# Replacements in a minibinder against a Burkholderiaceae hybrid histidine kinase

The target is a PAS/PAC sensor hybrid histidine kinase from Burkholderiaceae, possibly a single domain of the protein.

Target sequence: MNLLFVDDNHACVETLVDIASGLGHTAAVAHDGAACLALTSSEHFDRIFLDISLPDADGREICSAIRAAGPSSDARIIAMTGHTDFVEGSGDTDFDGFLLKPISLQALELFLLSR

Starting minibinder, 92 residues: SREMLLRYMQYIVIFAKNFRKYLSKETLNEVERIKEKVEGTNNPKIMLEYDIEALETIINNIDEKKLEPDHKELFEQVKFFLKEVEELLAQQ

A model of the two together, with the target as the first chain:
């Protein structure tokens, strides 16, 4: 699969790329909302792991922008968040799933092994 | 299963590589000696015990005050992962 990891923590996303590559995926990184939108407007990704708390944007707004247009509009978009007040499974967000931080190994493997 | 836990340990090891620059040469040598013991066995329980020992050696020799901000978050994540593995192993 073609994956995108969006998080301002450089060490975290580089590590996730290494794990994804070991599982046979192709993976790219973005460290802010602007970089995420640039990549998703020019490339197709099968899955996007998107931190809601980006330095330049709200990840929920970024998710809506990806859905609205471009080659990644049909990507599965998984929110990464530390907020328990994120509306779980509700229809008022465009996310297909979520990972609460700190991330469990079971959740990480589920989202990366699912092809 | 213990094979699943060994896969999880491999993920944690990849995260823990970020901490090599914060460790003394003495600690890195100790970690390598422990890792060599893993390679000398095919018993999953023994491999898990050595992998856990190596990670604990890393964690216990990190001065959190010296960690860069990105690595502080990763350090908490690695500790959470290790606790998860230890809890799963205790259920066996």
């Amino acid at each position: 699969m073609n994956l995108l990891f969006v998080d301002d923590n450089h060490a975290c996303v580089e590590t996730l790329v290494d794990i994804a590559s070991g599982l046979g995926h192709t993976a790219a990184v973005a460290h802010d909302g602007a970089a995420c939108l640039a990549l998703t407007s020019s490339e197709h990704f099968d899955r996007i792991f998107l931190d809601i708390s980006l330095p330049d944007a709200d990840g929920r707004e970024i998710c809506s922008a990806i859905r609205a247009a471009g080659p990644s509009s049909d990507a599965r978009i998984i929110a990464m968040t530390g907020h328990t007040d994120f509306v779980e499974g509700s229809g008022d967000t465009d996310f297909d799933g979520f990972l609460l931080k700190p991330i469990s190994l079971q959740a990480l493997e589920l989202f990366l092994l699912s092809r | 299963s213990r094979e699943m836990l060994l896969r999880y340990m491999q993920y944690i090891v990849i995260f823990a590589k970020n901490f090599r620059k914060y460790l003394s040469k003495e600690t890195l040598n100790e970690v390598e000696r422990i890792k060599e013991k893993v390679e000398g066995t095919n018993n999953p329980k023994i491999m898990l015990e050595y992998d856990i020992e190596a990670l604990e050696t890393i964690i216990n020799n990190i001065d959190e005050k010296k960690l860069e901000p990105d690595h502080k978050e990763l350090f908490e994540q690695v500790k959470f992962f290790l606790k998860e593995v230890e809890e799963l192993l205790a259920q066996q």

The site spans the target helix running from His10 to Leu23, the neighboring Asn9, the loop from Lys101 to Ser104, and the helix carrying Leu105 and Glu109. The binder faces it with helices 1 and 4.

All structures and outcomes here come from computation, with nothing measured at the bench. Each candidate is built on and compared with the template, meaning the best design so far.

## I14M + L74I + F80H

Binder Ile14 rests on target Thr15 and Ile19, Leu74 on target Ala11 and Cys12, and Phe80 on target Pro102 through Ser104. Swap in these three replacements and the binder ends up far weaker in prediction. No reliable binding pose emerges, so the contacts cannot say which is responsible.

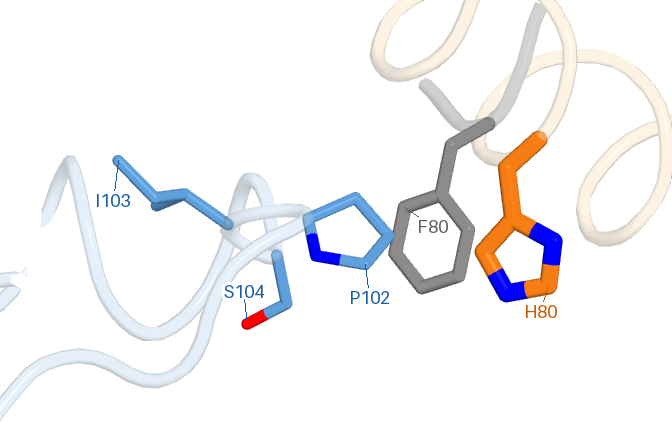
F80H overlaid on the template's pose, with the old side chain gray, the new one orange, and target Pro102, Ile103 and Ser104 blue. In every panel, a dashed line is a polar contact in that particular model; some don't hold up in repeat predictions, and the text doesn't count them.

## E73A + F80I + E84R

Binder Glu73 forms a salt bridge with target Lys101 and a hydrogen bond with target Asn9. Binder Phe80 covers the target loop, and Glu84 bonds to the target backbone at Leu105 and Gln106. The triple mutation severely compromises predicted affinity. The pose is uncertain; losing two acidic anchors may explain the result.

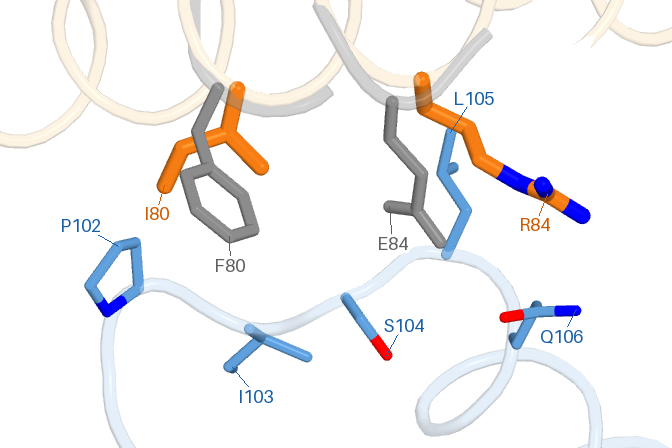
E84R and F80I overlaid on the template's pose, beside target Pro102 through Gln106.

## N18E

Binder Asn18, on helix 1, hydrogen-bonds to target Thr15. With N18E, binding drops steeply, per model. The candidate cannot be placed with confidence, perhaps because its new negative charge faces a target helix already carrying Glu14 and Asp18.

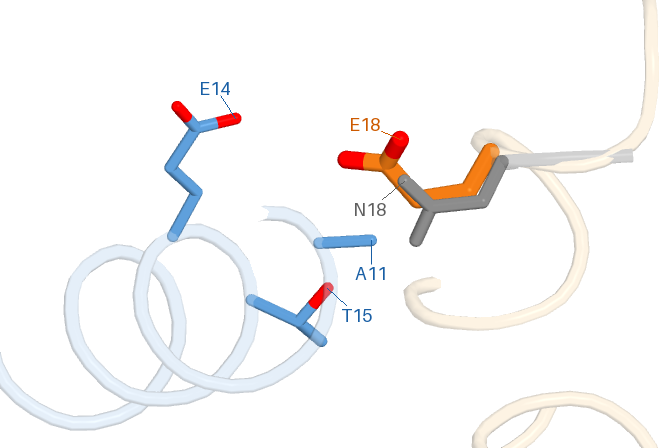
N18E overlaid on the template's pose, near target Ala11, Glu14 and Thr15.

## R7I + L74K

Binder Arg7 pairs with target Glu109, while Leu74 covers target Ala11 and Cys12. Following R7I + L74K, this binder is expected to bind far less tightly. Its placement is unresolved. Either removing the salt bridge or putting lysine against a small nonpolar patch could be costly.

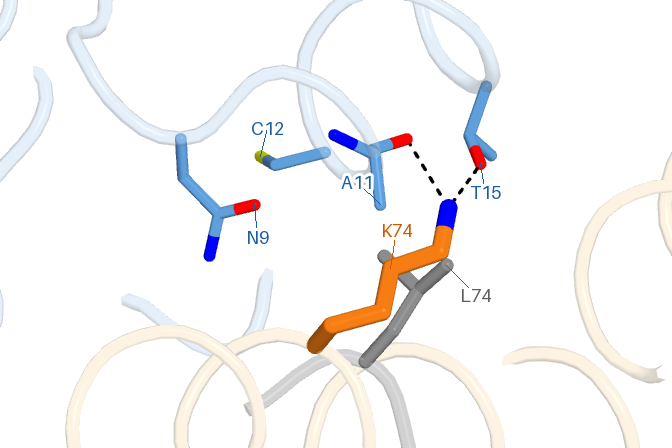
L74K beside target Asn9, Ala11, Cys12 and Thr15.

## F15V + D70L + E84P

Binder Phe15 lies against target Thr15 and Ile19. Binder Asp70 bonds to the target backbone at His10, as Glu84 does at target Leu105 and Gln106. The modelled interface after these replacements is much less stable. No dependable pose remains. Proline may distort helix 4, but smaller packing surfaces and lost hydrogen bonds are also plausible causes.

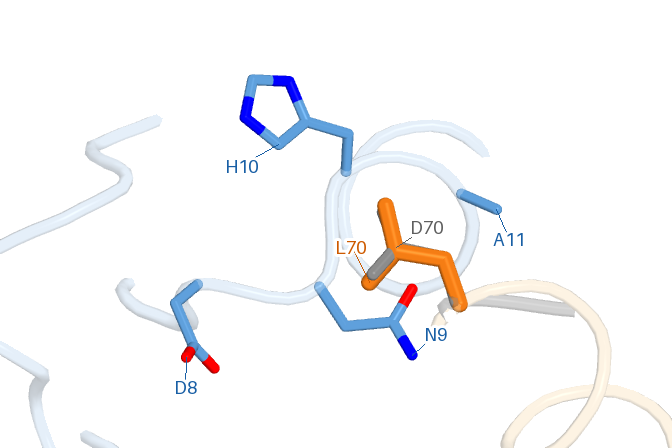
D70L overlaid on the template's pose, near target Asp8 through Ala11.

## R7S + Y11K + D70M

Binder Arg7 and Tyr11 both engage target Glu109, with the tyrosine also covering target Ile19 and Leu105. Binder Asp70 meets target Asn9 and His10. Swap in this trio and the result is a much weaker predicted binder. There is no trustworthy pose to inspect, though disturbing both contact helices at once may be too much.

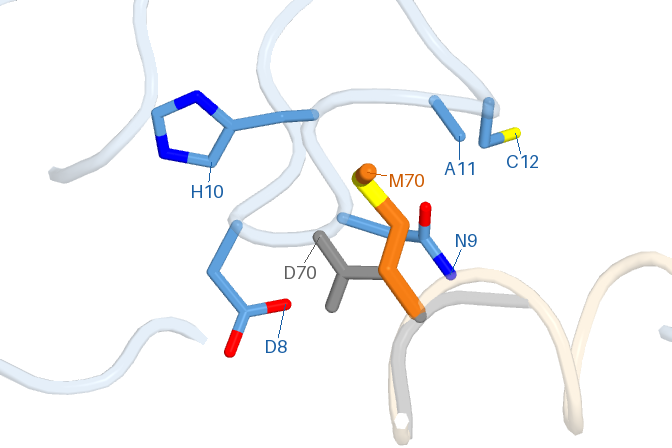
D70M overlaid on the template's pose, near target Asp8 through Cys12.

## Q77E

Binder Gln77, on helix 4, touches target Pro102 and Ile103 and hydrogen-bonds to the latter's backbone. The Q77E mutation greatly compromises computed affinity, and the pose becomes uncertain. Glutamate has nearly the same shape but is charged and lacks the amide donor, which probably makes it hard to bury against this loop.

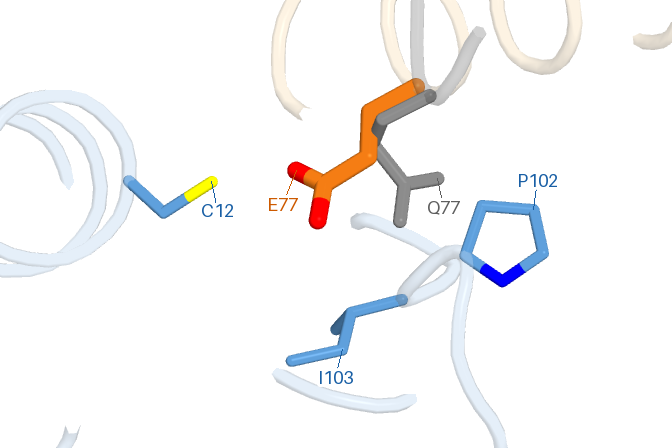
Q77E beside target Cys12, Pro102 and Ile103.

## N18H

Binder Asn18 still has its hydrogen bond to target Thr15. With N18H, binding rises, per model, and this candidate becomes the template.

The histidine lies against target Ala11, Glu14 and Thr15. Binder Lys17 gains a salt bridge to target Asp18, which binder Ile14 now also touches, and binder Phe15 reaches target Leu105. Binder Tyr8 loses its packing. A broad, mostly neutral ring may suit this acidic helix better than either a short amide or glutamate.

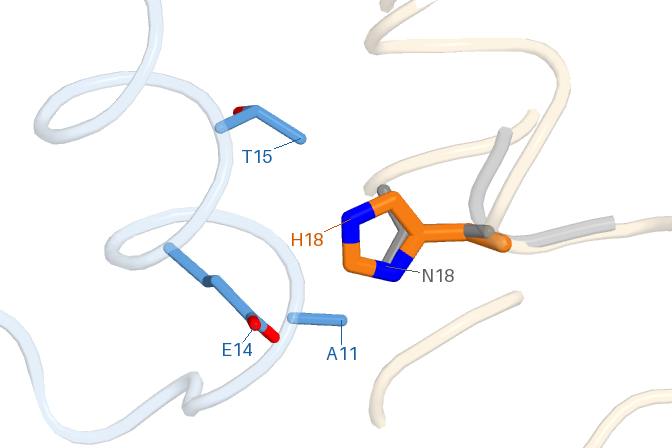
N18H beside target Ala11, Glu14 and Thr15.

## Q77Y + E84Q

In this template, binder Gln77 touches target Pro102, and Glu84 bonds to target Ser104 and the backbone of Leu105 and Gln106. Following Q77Y + E84Q, the binder is predicted to hold less tightly.

The tyrosine reaches target Cys12, Lys101 and Pro102, while binder Gln84 keeps only the hydrogen bond to target Leu105. A neutral amide may cap the start of this target helix less well than a carboxylate, though the bulky tyrosine could also contribute.

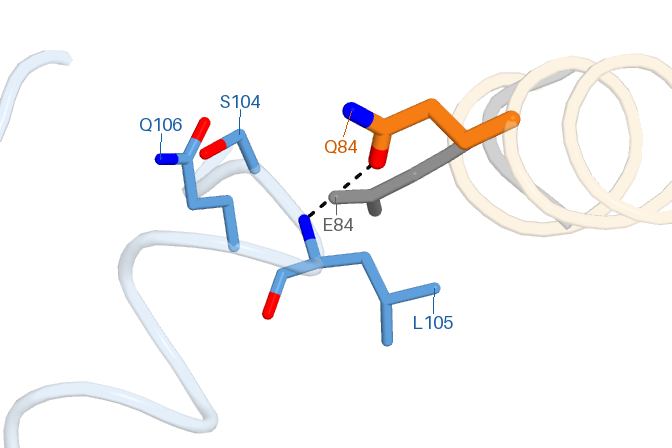
E84Q beside target Ser104, Leu105 and Gln106.

## T41E + D51Q + H71Y

Binder Thr41, in a loop, and Asp51, on helix 3, make no lasting target contact; His71, on helix 4, touches target Ala11. The modelled interface after these replacements is more stable, and all three carry forward.

Only the new Tyr71 meets the target, still at Ala11. Binder Arg7 and Tyr8 gain packing, while Ile14, Phe15 and Glu84 each give up some contact. These shifts do not clearly explain the gain or single out a replacement.

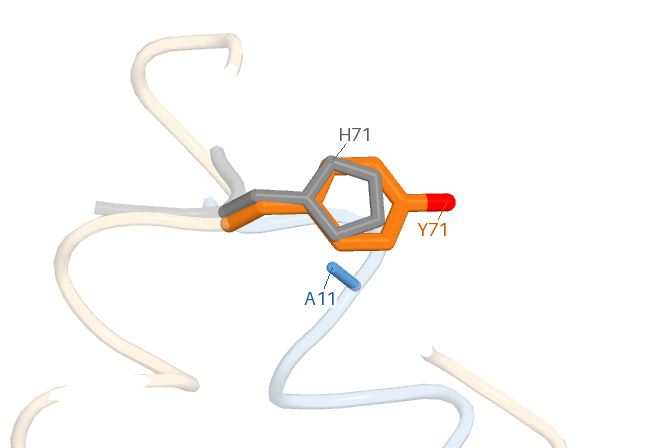
H71Y beside target Ala11.

## N43D + L88N

Neither binder Asn43, in a loop, nor Leu88, on helix 4, consistently touches the target. Swap in N43D + L88N and the binder ends up stronger in prediction, becoming the new template.

Binder Asn88 just grazes target Gln106, and Asp43 stays out of contact. Binder Tyr8 now hydrogen-bonds to target Gln106, Phe15 regains target Leu105, and Glu84 regains its bond to target Ser104, although binder Arg7 and Tyr8 lose packing. The pair may help indirectly, by changing how the helices sit.

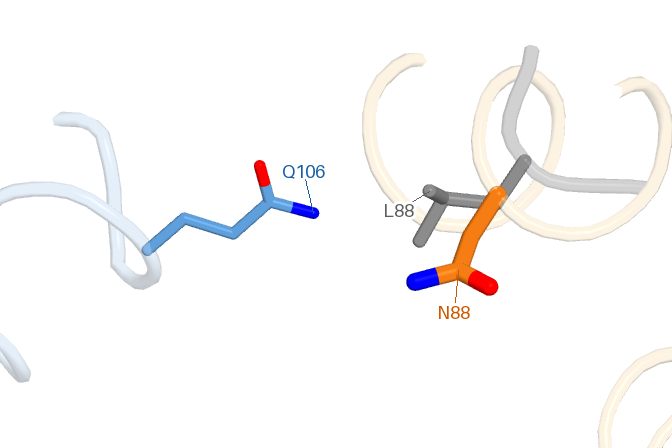
L88N beside target Gln106.

## F80V

Binder Phe80 rests on target Pro102 and Ser104. The F80V mutation leaves predicted affinity about unchanged and is not kept. Valine reaches the same residues, and binder Glu76 joins it on target Pro102, while binder Glu84 loses its bond to target Leu105. The aromatic ring appears dispensable here.

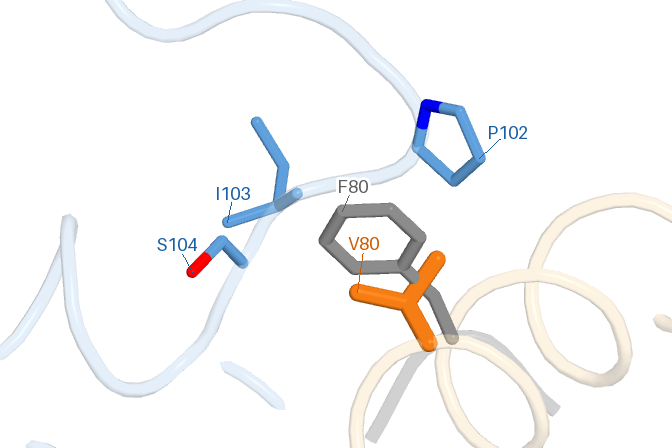
F80V beside target Pro102, Ile103 and Ser104.

## D70Y + E73V

Binder Asp70 and Glu73 both hydrogen-bond to target Asn9. The aspartate also bonds to the target backbone at His10, and the glutamate pairs with target Lys101 while sitting near the like-charged target Asp7. With D70Y + E73V, binding falls sharply, per model. No convincing pose results. Any relief of charge repulsion seems outweighed by lost polar contacts or added bulk.

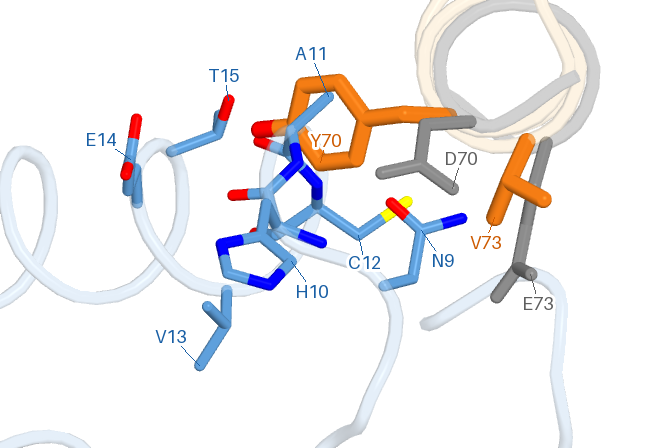
D70Y and E73V overlaid on the template's pose, near target Asn9 through Thr15.

## F19L + N29K + P44E

Binder Phe19, Asn29 and Pro44, on helices 1, 2 and 3 respectively, have no regular target partners. Following these replacements, the binder is expected to bind about as tightly as the template, which stays. The new side chains find no partners either, which likely explains the result; binder Leu74 merely loses touch with target Cys12.

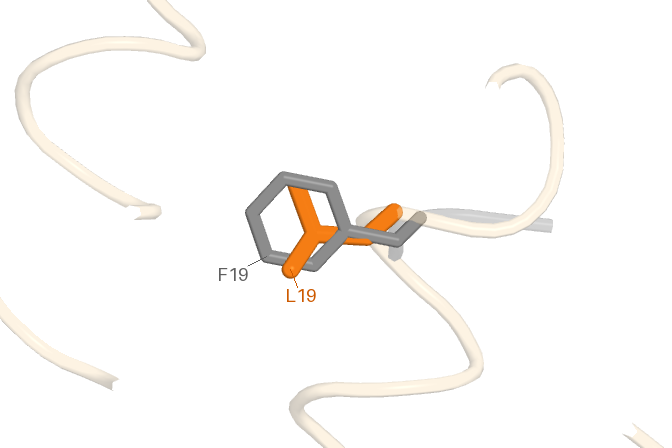
F19L, with no target residue close enough to draw.

## R7E + Q10I + Y11R

Binder Arg7 touches target Leu23 and pairs with target Glu109. Binder Gln10 brushes target Gly22, and Tyr11 covers target Ile19 and Leu105 while bonding to target Glu109. The computed interface after these replacements is far less stable.

Binder Glu7 still touches target Leu23 but loses the salt bridge, and Ile10 makes no lasting contact. Binder Arg11 pairs with target Glu109 and retains the nonpolar neighbors. The charge reversal may be unfavorable, or arginine may cover that patch less well than a ring.

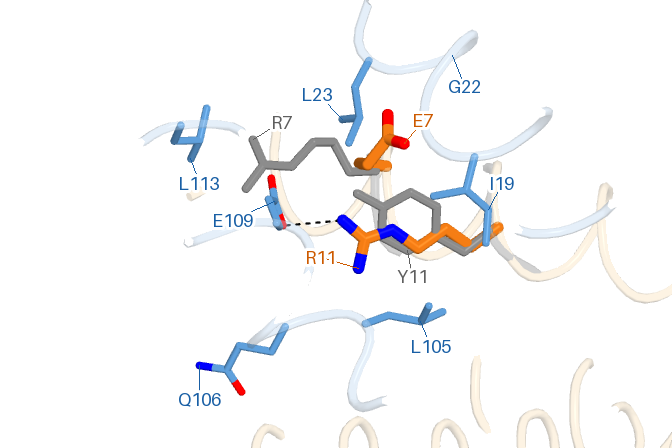
Y11R and R7E among target residues including Ile19, Leu23, Leu105 and Glu109.

## D70Y

Binder Asp70 bonds through its backbone to target Asn9 and also bonds to the backbone of target His10. Swap in D70Y alone and the predicted binder ends up far weaker, with no settled pose. This replacement is therefore enough to account for the D70Y + E73V result. Aspartate probably caps the start of the target helix, a role that tyrosine, leucine and methionine cannot readily fill.

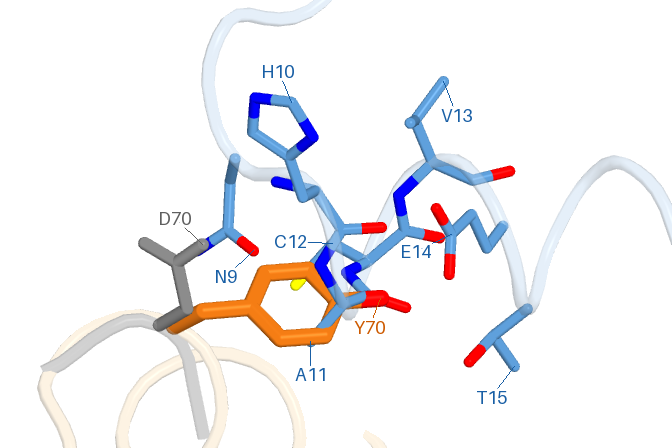
D70Y overlaid on the template's pose, near target Asn9 through Thr15.

## F81M

Binder Phe81, on helix 4, sits against target Leu105. The F81M mutation essentially spares predicted affinity, and the template stays. Methionine keeps that contact, suggesting that another sizable nonpolar side chain suffices. Elsewhere, packing shifts and binder Tyr8 and Lys17 lose their polar links without evident net cost.

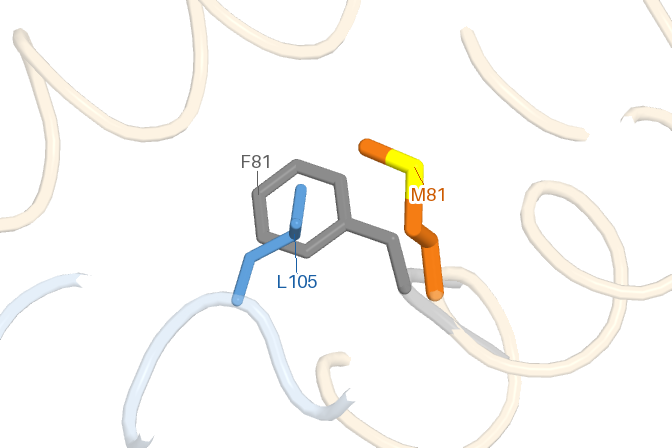
F81M beside target Leu105.

## The resulting design and what the target favors

The best design carries N18H + T41E + N43D + D51Q + H71Y + L88N. It is predicted to bind far better than the start, with a confidently modelled interface.

Final sequence: SREMLLRYMQYIVIFAKHFRKYLSKETLNEVERIKEKVEGENDPKIMLEYQIEALETIINNIDEKKLEPDYKELFEQVKFFLKEVEENLAQQ

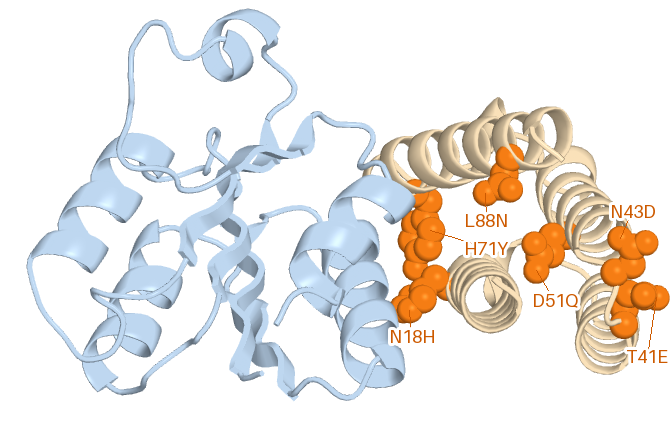
The final complex, with the target pale blue, the binder pale orange, and side chains that differ from the start as orange spheres.

On binder helix 1, the predictions favor a nonpolar center flanked by positive charges. Tyr11, Ile14 and Phe15 together cover target Thr15, Ile19 and Leu105, while binder Arg7 and Lys17 pair with target Glu109 and Asp18. Histidine at binder position 18 is the only individually isolated gain, and glutamate there is strongly disfavored.

On binder helix 4, they favor acids facing the starts of the target helices, most clearly Asp70 and probably Glu84. Between these, binder Glu73 pairs with target Lys101, Tyr71 and Leu74 cover target Ala11, and a neutral Gln77 meets the target loop. Binder positions 80 and 81 tolerate valine and methionine, respectively, so nonpolar contact seems sufficient there.

The predictions argue against a bulky replacement for binder Asp70 and against acids at positions 18 and 77. They also caution against removing binder Arg7, Glu73 or Glu84, or putting positive charge at positions 11 or 74, although that evidence comes only from combined replacements.